The surface that the nanobody covered on its target, a flagellar protein from Symbiobacterium (possibly a single domain of it), was largely helical, with exposed leucines set among glutamates, arginines and glutamines. All structures were computed, and each change in binding reflects a prediction about that variant's interface rather than a measurement.

Target: MSASALLREMIELTRLQVQRVIQRDHQGLLEGSRQQEALLKALQEAEIDGSPEKMRAIYEELEREKVKLQSLLEAESQRVDFLMRLLLGGPELNSVGYPSTVTKRAGGRMLNKKT

Starting nanobody: QVQLVESGGGLVQAGGSLRLSCAASGSNFSAYFMGWYRQAPGKQREVVATSLRETFAIYADSVKGRFTISRDNDKNTVDLQMNNLKPEDTADYYCRADRATDSYTLYDYWGQGTQVTVSS

Here is the predicted structure of the unmutated complex.
């Protein structure tokens, strides 16, 4: 396969990985990571095709998808860390979390929610 | 919409061969990643082989050198040639088609499966 074809496959695979993060599909993320590694290995031996402009456009598209994936992975990691702190944290987190000047909340209504 | 129908499963002795076939109906088959998955009783479903859109093939370590995935975008088929079968290959085998767009729409389809039994 040519380099441009492999890079386009990487773009599509990275889009799948974005969806797998959103859906919390951990098994799909593991298999997708192995697929990404296989594509990277193939790229090392690939025949470079197309103009520098074409290749740059493909790399830029791939980079956009990688940034989306990284941002979602970071957000998911932060969510898990937050939940673990709530579940495992104690009074220590509560004593650290407020600024020294505590402002009473403005008198917005507290809505009772029925279950 | 994509519909997937697997065929070719059955009973085979260890060391034997089988060829599974997956026929896809619907539009835009060439845009999908195609794969074969398997699930043995009491185990999680696992990937066996994947064919990316341009026929780039990726295999699970347990099947490398024994199994070959092949894809025909003109016939809308993906096949799995299984050679040197082992009892641990006994499972239900499933065909999958998946694709995500740049607008984050996921298309993910599964066949109903075909049973492979490898006797010792």
């Amino acid at each position: 396969m040519s380099a441009s074809a492999l890079l386009r496959e990487m773009i599509e695979l990275t889009r799948l990985q974005v969806q797998r993060v959103i859906q919390r599909d951990h098994q799909g993320l593991l298999e997708g990571s192995r697929q990404q590694e296989a594509l990277l290995k193939a790229l090392q031996e690939a025949e470079i095709d197309g103009s520098p402009e074409k290749m740059r456009a493909i790399y830029e598209e791939l980079e956009r998808e990688k940034v989306k994936l990284q941002s979602l992975l970071e957000a998911e990691s932060q969510r898990v860390d937050f939940l673990m702190r709530l579940l495992l944290g104690g009074p220590e987190l509560n004593s650290v979390g407020y600024p020294s000047t505590v402002t009473k909340r403005a008198g917005g209504r507290m809505l009772n929610k029925k279950t | 919409q994509v519909q997937l129908v697997e065929s070719g499963g059955g009973l085979v002795q260890a060391g034997g061969s089988l060829r599974l076939s997956c026929a896809a109906s619907g539009s835009n088959f060439s845009a999908y990643f195609m794969g074969w998955y398997r699930q043995a009783p009491g185990k999680q479903r696992e990937v066996v082989a994947t064919s990316l859109r341009e026929t780039f093939a990726i295999y699970a370590d347990s099947v490398k050198g024994r199994f070959t995935i092949s894809r025909d975008n003109d016939k809308n088929t993906v096949d799995l040639q299984m050679n040197n079968l082992k009892p641990e290959d006994t499972a239900d085998y499933y065909c999958r088609a998946d694709r995500a767009t740049d607008s984050y729409t996921l298309y993910d389809y599964w066949g109903q499966g075909t049973q492979v039994t490898v006797s010792s």

Residues are numbered sequentially along each chain, not by an antibody convention. Swaps were always in the binder, and each variant was built on the best design up to that point, called the working design.

## Variant 1: D98→E + D102→G

In CDR3, D98 lay against target L16 and formed a salt bridge with R20, while D102 grazed R15. Judged against the starting design, the variant's predicted hold on the target was far looser. No reliable pose emerged to explain why, and both swaps were dropped.

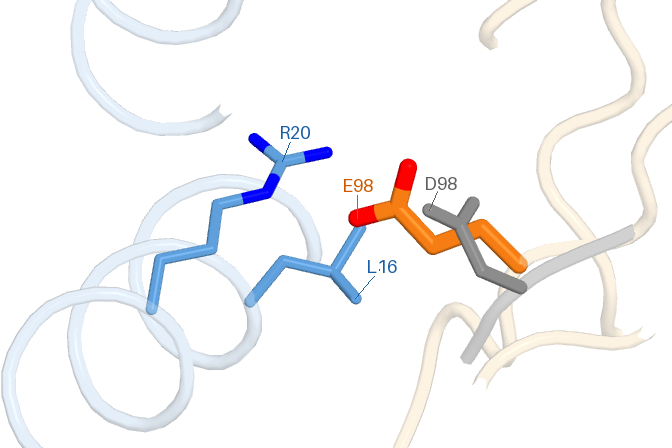
D98→E overlaid on the earlier pose, with the old side chain gray, the new one orange and target L16 and R20 blue. Throughout, dashed lines are the polar contacts of just the one model drawn; some don't hold up in repeat predictions, and the text doesn't count them.

## Variant 2: F56→I

F56 in CDR2 covered target M1, L6, A38, L39 and A42. The swap was predicted to be favorable for binding, and the variant became the working design. I56 touched only M1 and L39, and binder R53 lost its salt bridge to target E9, but binder L52 reached Q35 and F33 reached E9. A smaller hydrophobic side chain may have let its neighbors settle better.

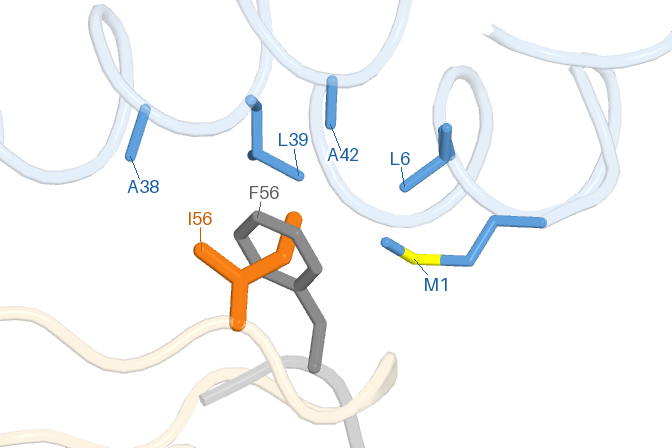
F56→I with target M1, L6, A38, L39 and A42.

## Variant 3: F33→H + L52→Y

F33 in CDR1 rested on target E9, E12, L13 and L16, and L52 in CDR2 on Q35 and L39. Together the swaps pushed predicted binding sharply downward, leaving no credible pose. Both put polar groups near target leucines, a possible cost that could not be divided between them.

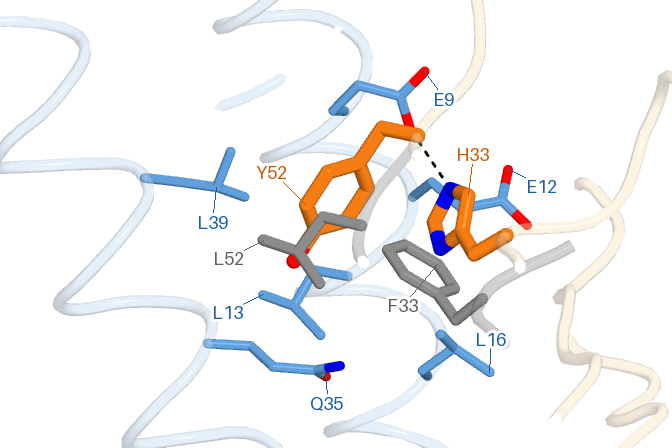
F33→H + L52→Y with target E9, E12, L13, L16, Q35 and L39.

## Variant 4: T50→Y

T50 in CDR2 was hydrogen-bonded to target Q35. Compared with the working design, the variant's modelled grip was weaker. Y50 leaned on Q35 without the bond, and binder L52 lost touch with that glutamine. The ring was probably too bulky for a site that suited a short hydroxyl side chain.

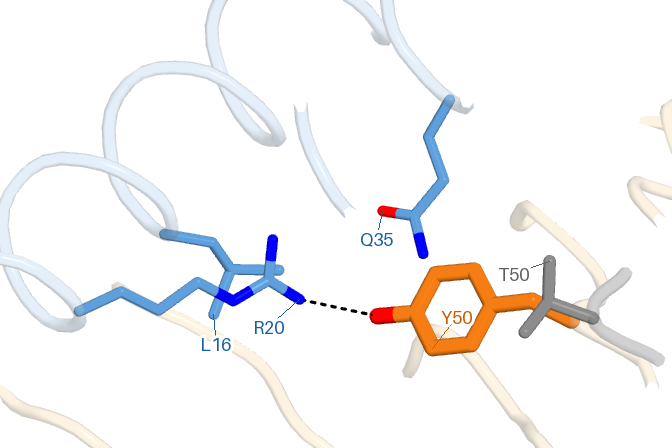
T50→Y with target L16, R20 and Q35.

## Variant 5: Y104→G

Y104 in CDR3 touched target R15 and V18 and was hydrogen-bonded to E65, K68 and, through its backbone, Q19. The swap was favorable for predicted binding and was carried forward. G104 kept only the backbone bond, while binder A100 gained contact with Q19. Despite the tyrosine's reach, the loop may have fitted the helix better without it.

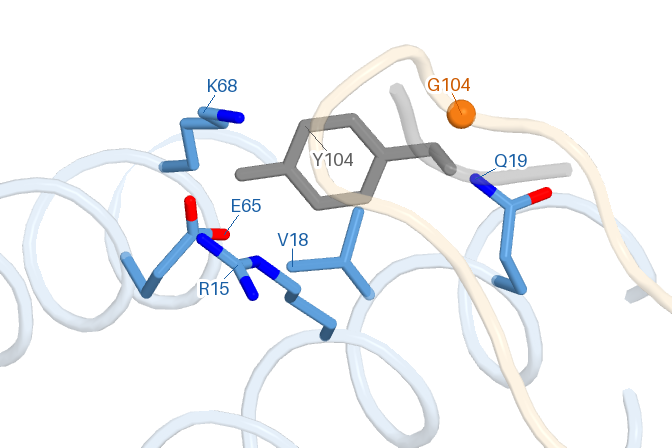
Y104→G with target R15, V18, Q19, E65 and K68.

## Variant 6: T50→N + L52→Y

T50 supplied the hydrogen bond to target Q35, and L52 lay against E9, Q35 and L39. The pair drove expected binding steeply down. In a shifted pose, N50 touched Q35 without bonding, Y52 only brushed E9, and binder R53 lost its backbone bond to E9. Either swap could have unseated CDR2.

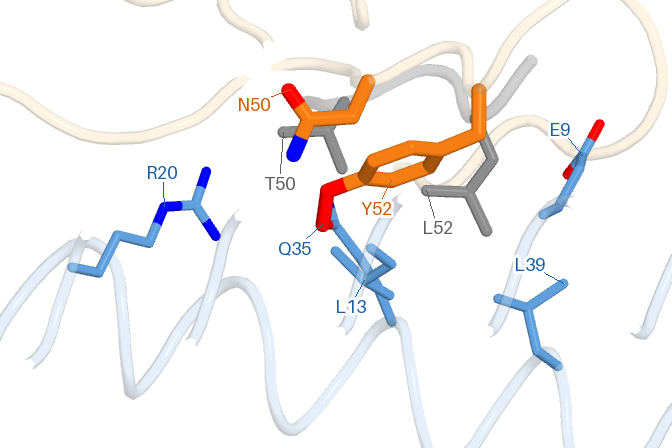
T50→N + L52→Y with target E9, L13, R20, Q35 and L39.

## Variant 7: D98→G

D98 still touched target L16 and paired with R20. Against the working design, the predicted hold was neither firmer nor looser, so aspartate stayed. G98 made no salt bridge and scarcely met L16. The ion pair apparently contributed little on balance, as is common where water competes for the charges.

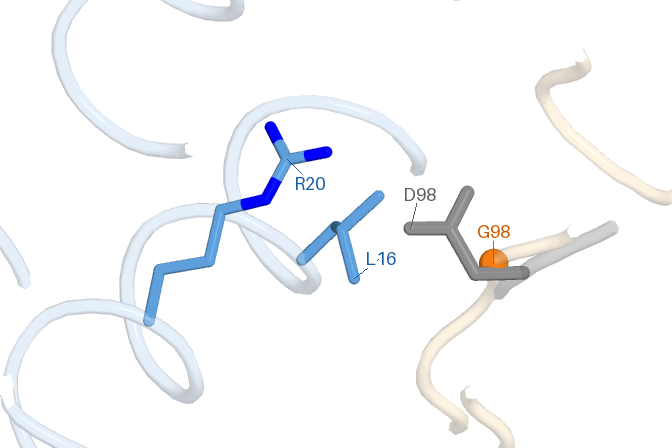
D98→G with target L16 and R20.

## Variant 8: Y59→R + G104→E

Both positions made backbone hydrogen bonds, Y59 in CDR2 to target R34 and G104 to Q19. The combination was computed to be highly unfavorable and gave no dependable pose. Arginine near target R34 or glutamate near target E65 might have met repulsion, but neither swap was tested alone.

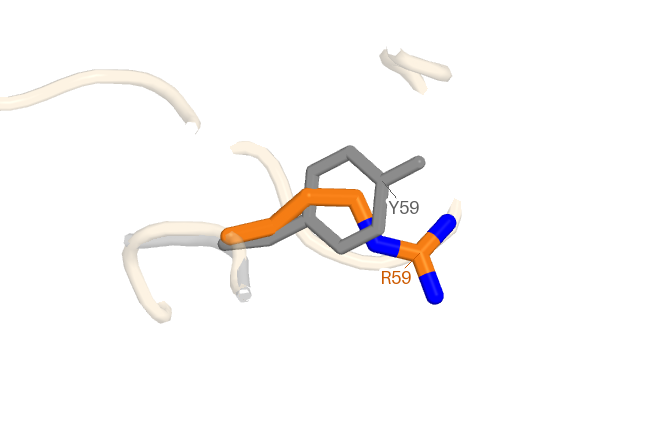
Y59→R overlaid on the earlier pose, with no target residue close enough to be drawn.

## Variant 9: Y59→W

Y59 met the target only through its backbone bond to R34. The swap lowered predicted binding. W59 kept that bond and nothing else changed, so the contacts did not explain the loss.

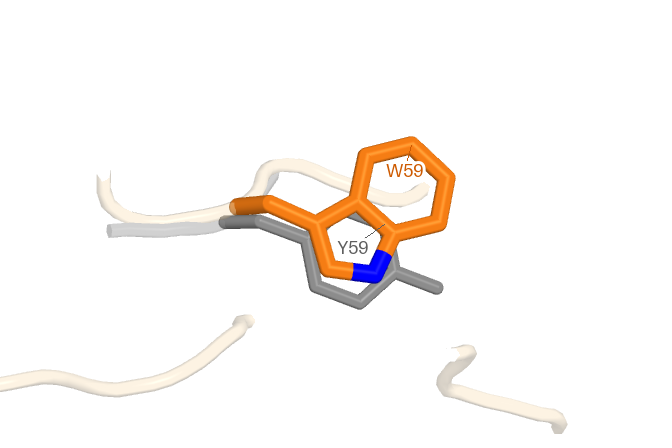
Y59→W, with no target residue near enough to show.

## Variant 10: A100→D

A100 in CDR3 nestled against target R15, L16 and Q19. The variant's modelled hold was much looser than the working design's, with no trustworthy pose. Although R15 offered an opposite charge, pressing a carboxylate against L16 probably cost more in lost hydration than pairing could repay.

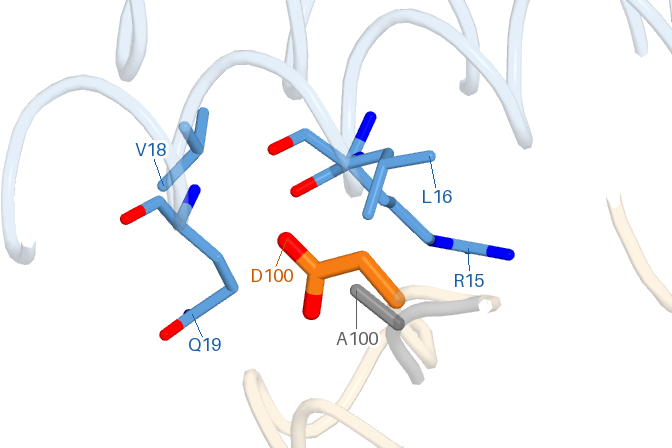
A100→D overlaid on the earlier pose, with target R15, L16, V18 and Q19.

## Variant 11: F33→Y + L106→F

F33 spanned target E9, E12, L13 and L16, while L106 in CDR3 touched Q19 and Q23. The pair was strongly unfavorable for predicted binding. Y33 bonded to the backbone of E9 but left E12, F106 added contact with L16, and binder framework residue Y37 lost its hydrogen bond to target E31. The added bulk at either position may have pried the framework away.

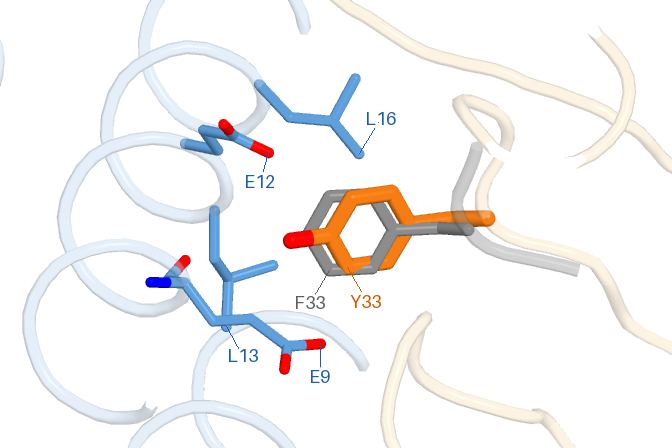
F33→Y with target E9, E12, L13 and L16.

## Variant 12: L52→H

L52 bridged target E9, Q35 and L39. Histidine moved expected binding downward. H52 left Q35 and L39 and hydrogen-bonded to E12, while binder R53 lost its contact with E12 and its backbone bond to E9. The new bond seemingly could not replace leucine's nonpolar fit.

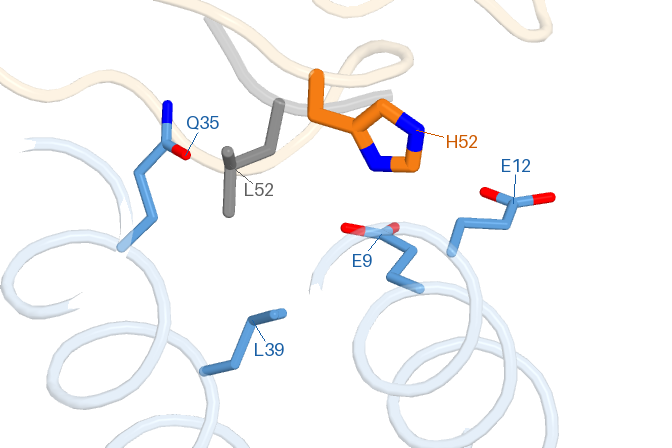
L52→H with target E9, E12, Q35 and L39.

## Variant 13: L52→Y

The same leucine, lying on target E9, Q35 and L39, was exchanged for tyrosine alone. The predicted hold was far weaker than the working design's. Y52 also abandoned Q35 and L39 for E12, and R53 again lost its backbone bond. Rings here appeared to displace R53, and this swap alone could have accounted for the losses in variants 3 and 6.

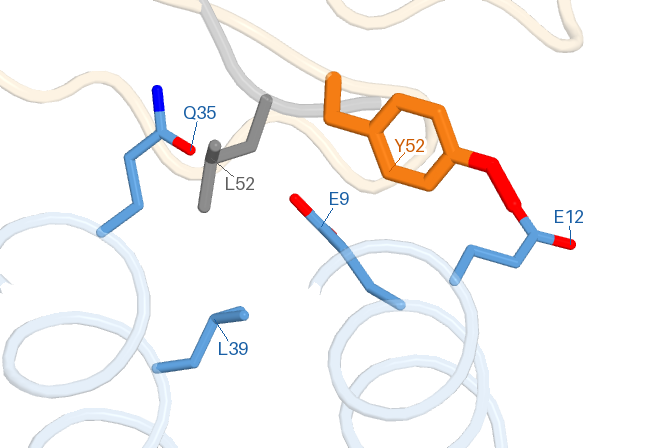
L52→Y with target E9, E12, Q35 and L39.

## Variant 14: R96→G

R96 in CDR3 sat near the like charge of target R20. Its removal was predicted to be very unfavorable. G96 made no lasting contact, the pose shifted, and binder R53 no longer packed against E9. The arginine's own contacts did not explain this, but it may have supported the shape of CDR3.

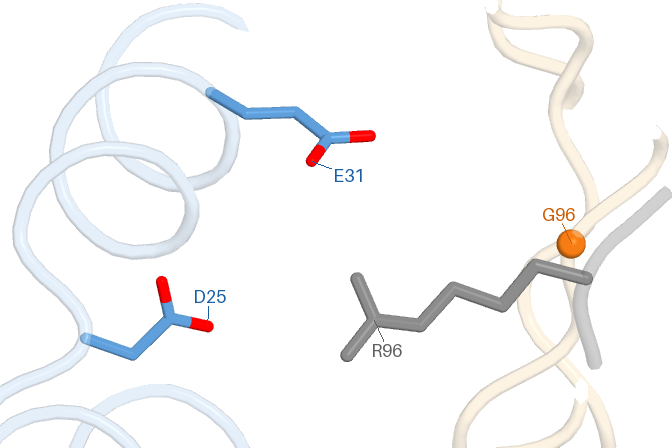
R96→G with target D25 and E31.

## Variant 15: F33→A

The F33 ring lay across target E9, E12, L13 and L16. Trimming it pushed computed binding down. A33 had no stable contact with the target, and binder A100 lost Q19. The likely cost was leaving L13 and L16 without their hydrophobic partner.

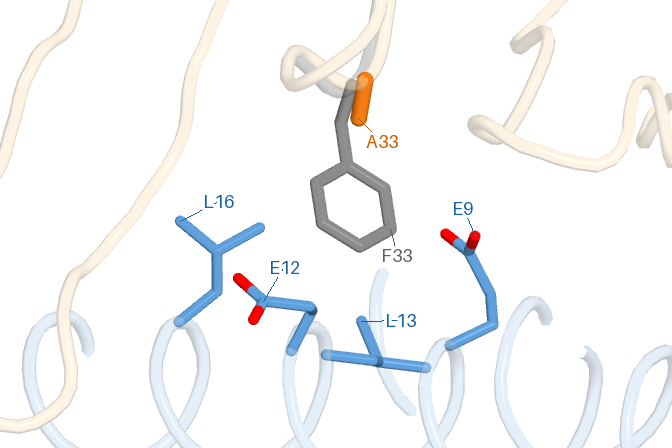
F33→A with target E9, E12, L13 and L16.

## Variant 16: F33→N

Asparagine next replaced the same ring over target L13, L16 and the adjoining glutamates. Relative to the working design, the modelled hold was far looser. N33 only skimmed E9 and L16. It fared worse than alanine, perhaps because it both lost the ring's packing and set a polar amide beside the leucines.

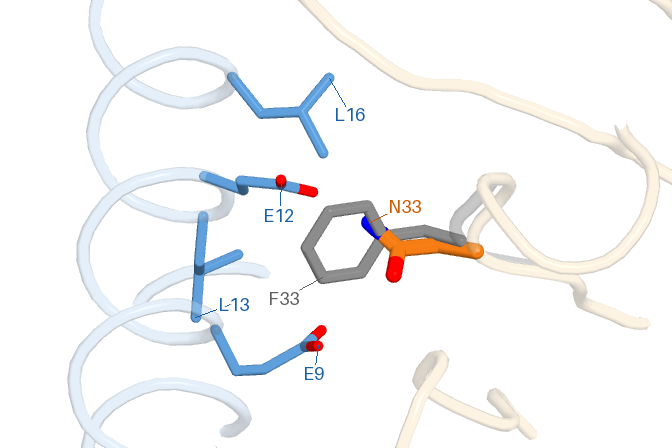
F33→N with target E9, E12, L13 and L16.

## Variant 17: D98→E + D102→G

The swaps of variant 1 recurred on a design now carrying I56 and G104, in which D98 touched target L16 and R20 and D102 lay against R15. The pair was favorable for predicted binding and entered the working design. E98 kept the L16 contact and R20 salt bridge despite nearing target D25, G102 lightly touched R15, E65 and K68, and binder R96 no longer sat close to R20.

Neither swap could be credited alone. The reversal showed that context mattered, possibly because removing Y104 had let CDR3 rearrange.

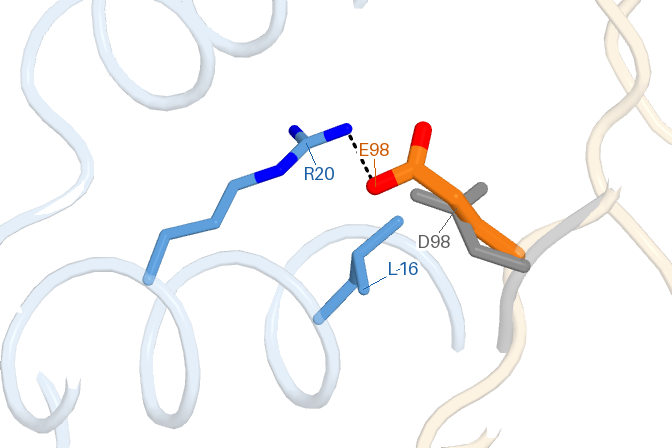
D98→E with target L16 and R20.

## Variant 18: A100→V + G104→Y

A100 contacted target R15, L16 and Q19, and G104 made its backbone bond to Q19. The swaps sent predicted binding downward and were not kept. V100 retained alanine's partners and Y104 reached R15, V18, E65 and K68, but binder R53 lost E12 and its salt bridge to E9. Extra bulk in CDR3 may have disturbed the fit of CDR2, consistent with variant 5, though either swap could have been responsible.

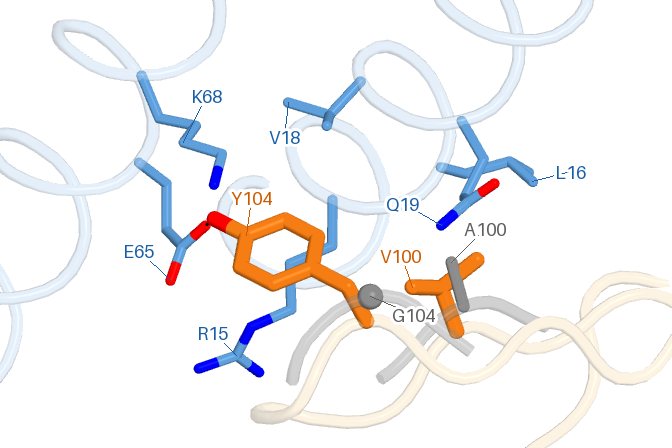
A100→V + G104→Y with target R15, L16, V18, Q19, E65 and K68.

## What the predictions favored

The best design overall was variant 17, carrying F56→I + D98→E + D102→G + Y104→G. Its interface was modelled with confidence, and its predicted binding was far better than that of the starting design.

Final nanobody: QVQLVESGGGLVQAGGSLRLSCAASGSNFSAYFMGWYRQAPGKQREVVATSLRETIAIYADSVKGRFTISRDNDKNTVDLQMNNLKPEDTADYYCRAERATGSGTLYDYWGQGTQVTVSS

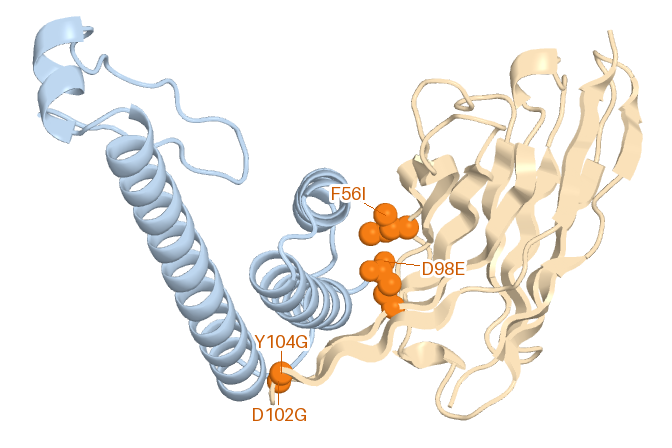
The final complex, with the target pale blue, the binder pale orange and the side chains changed from the start as orange spheres.

The predictions favored a binder that met the target's leucines with well-fitted nonpolar side chains: phenylalanine at 33 over L13 and L16, leucine at 52 and isoleucine at 56 against L39, and alanine at 100 beside L16. Around these, binder T50 offered a short hydrogen-bonding group to target Q35, R53 engaged E9 and E12, and the backbones of 59 and 104 bonded to R34 and Q19. In CDR3 they favored keeping R96, placing glycine at 104 and, in that setting, combining E98 with G102.

They disfavored small or polar replacements at 33, rings at 50 and 52, tryptophan at 59 and a negative charge at 100. Extra contacts were a poor guide, particularly when they came at the expense of R53's hold on target E9.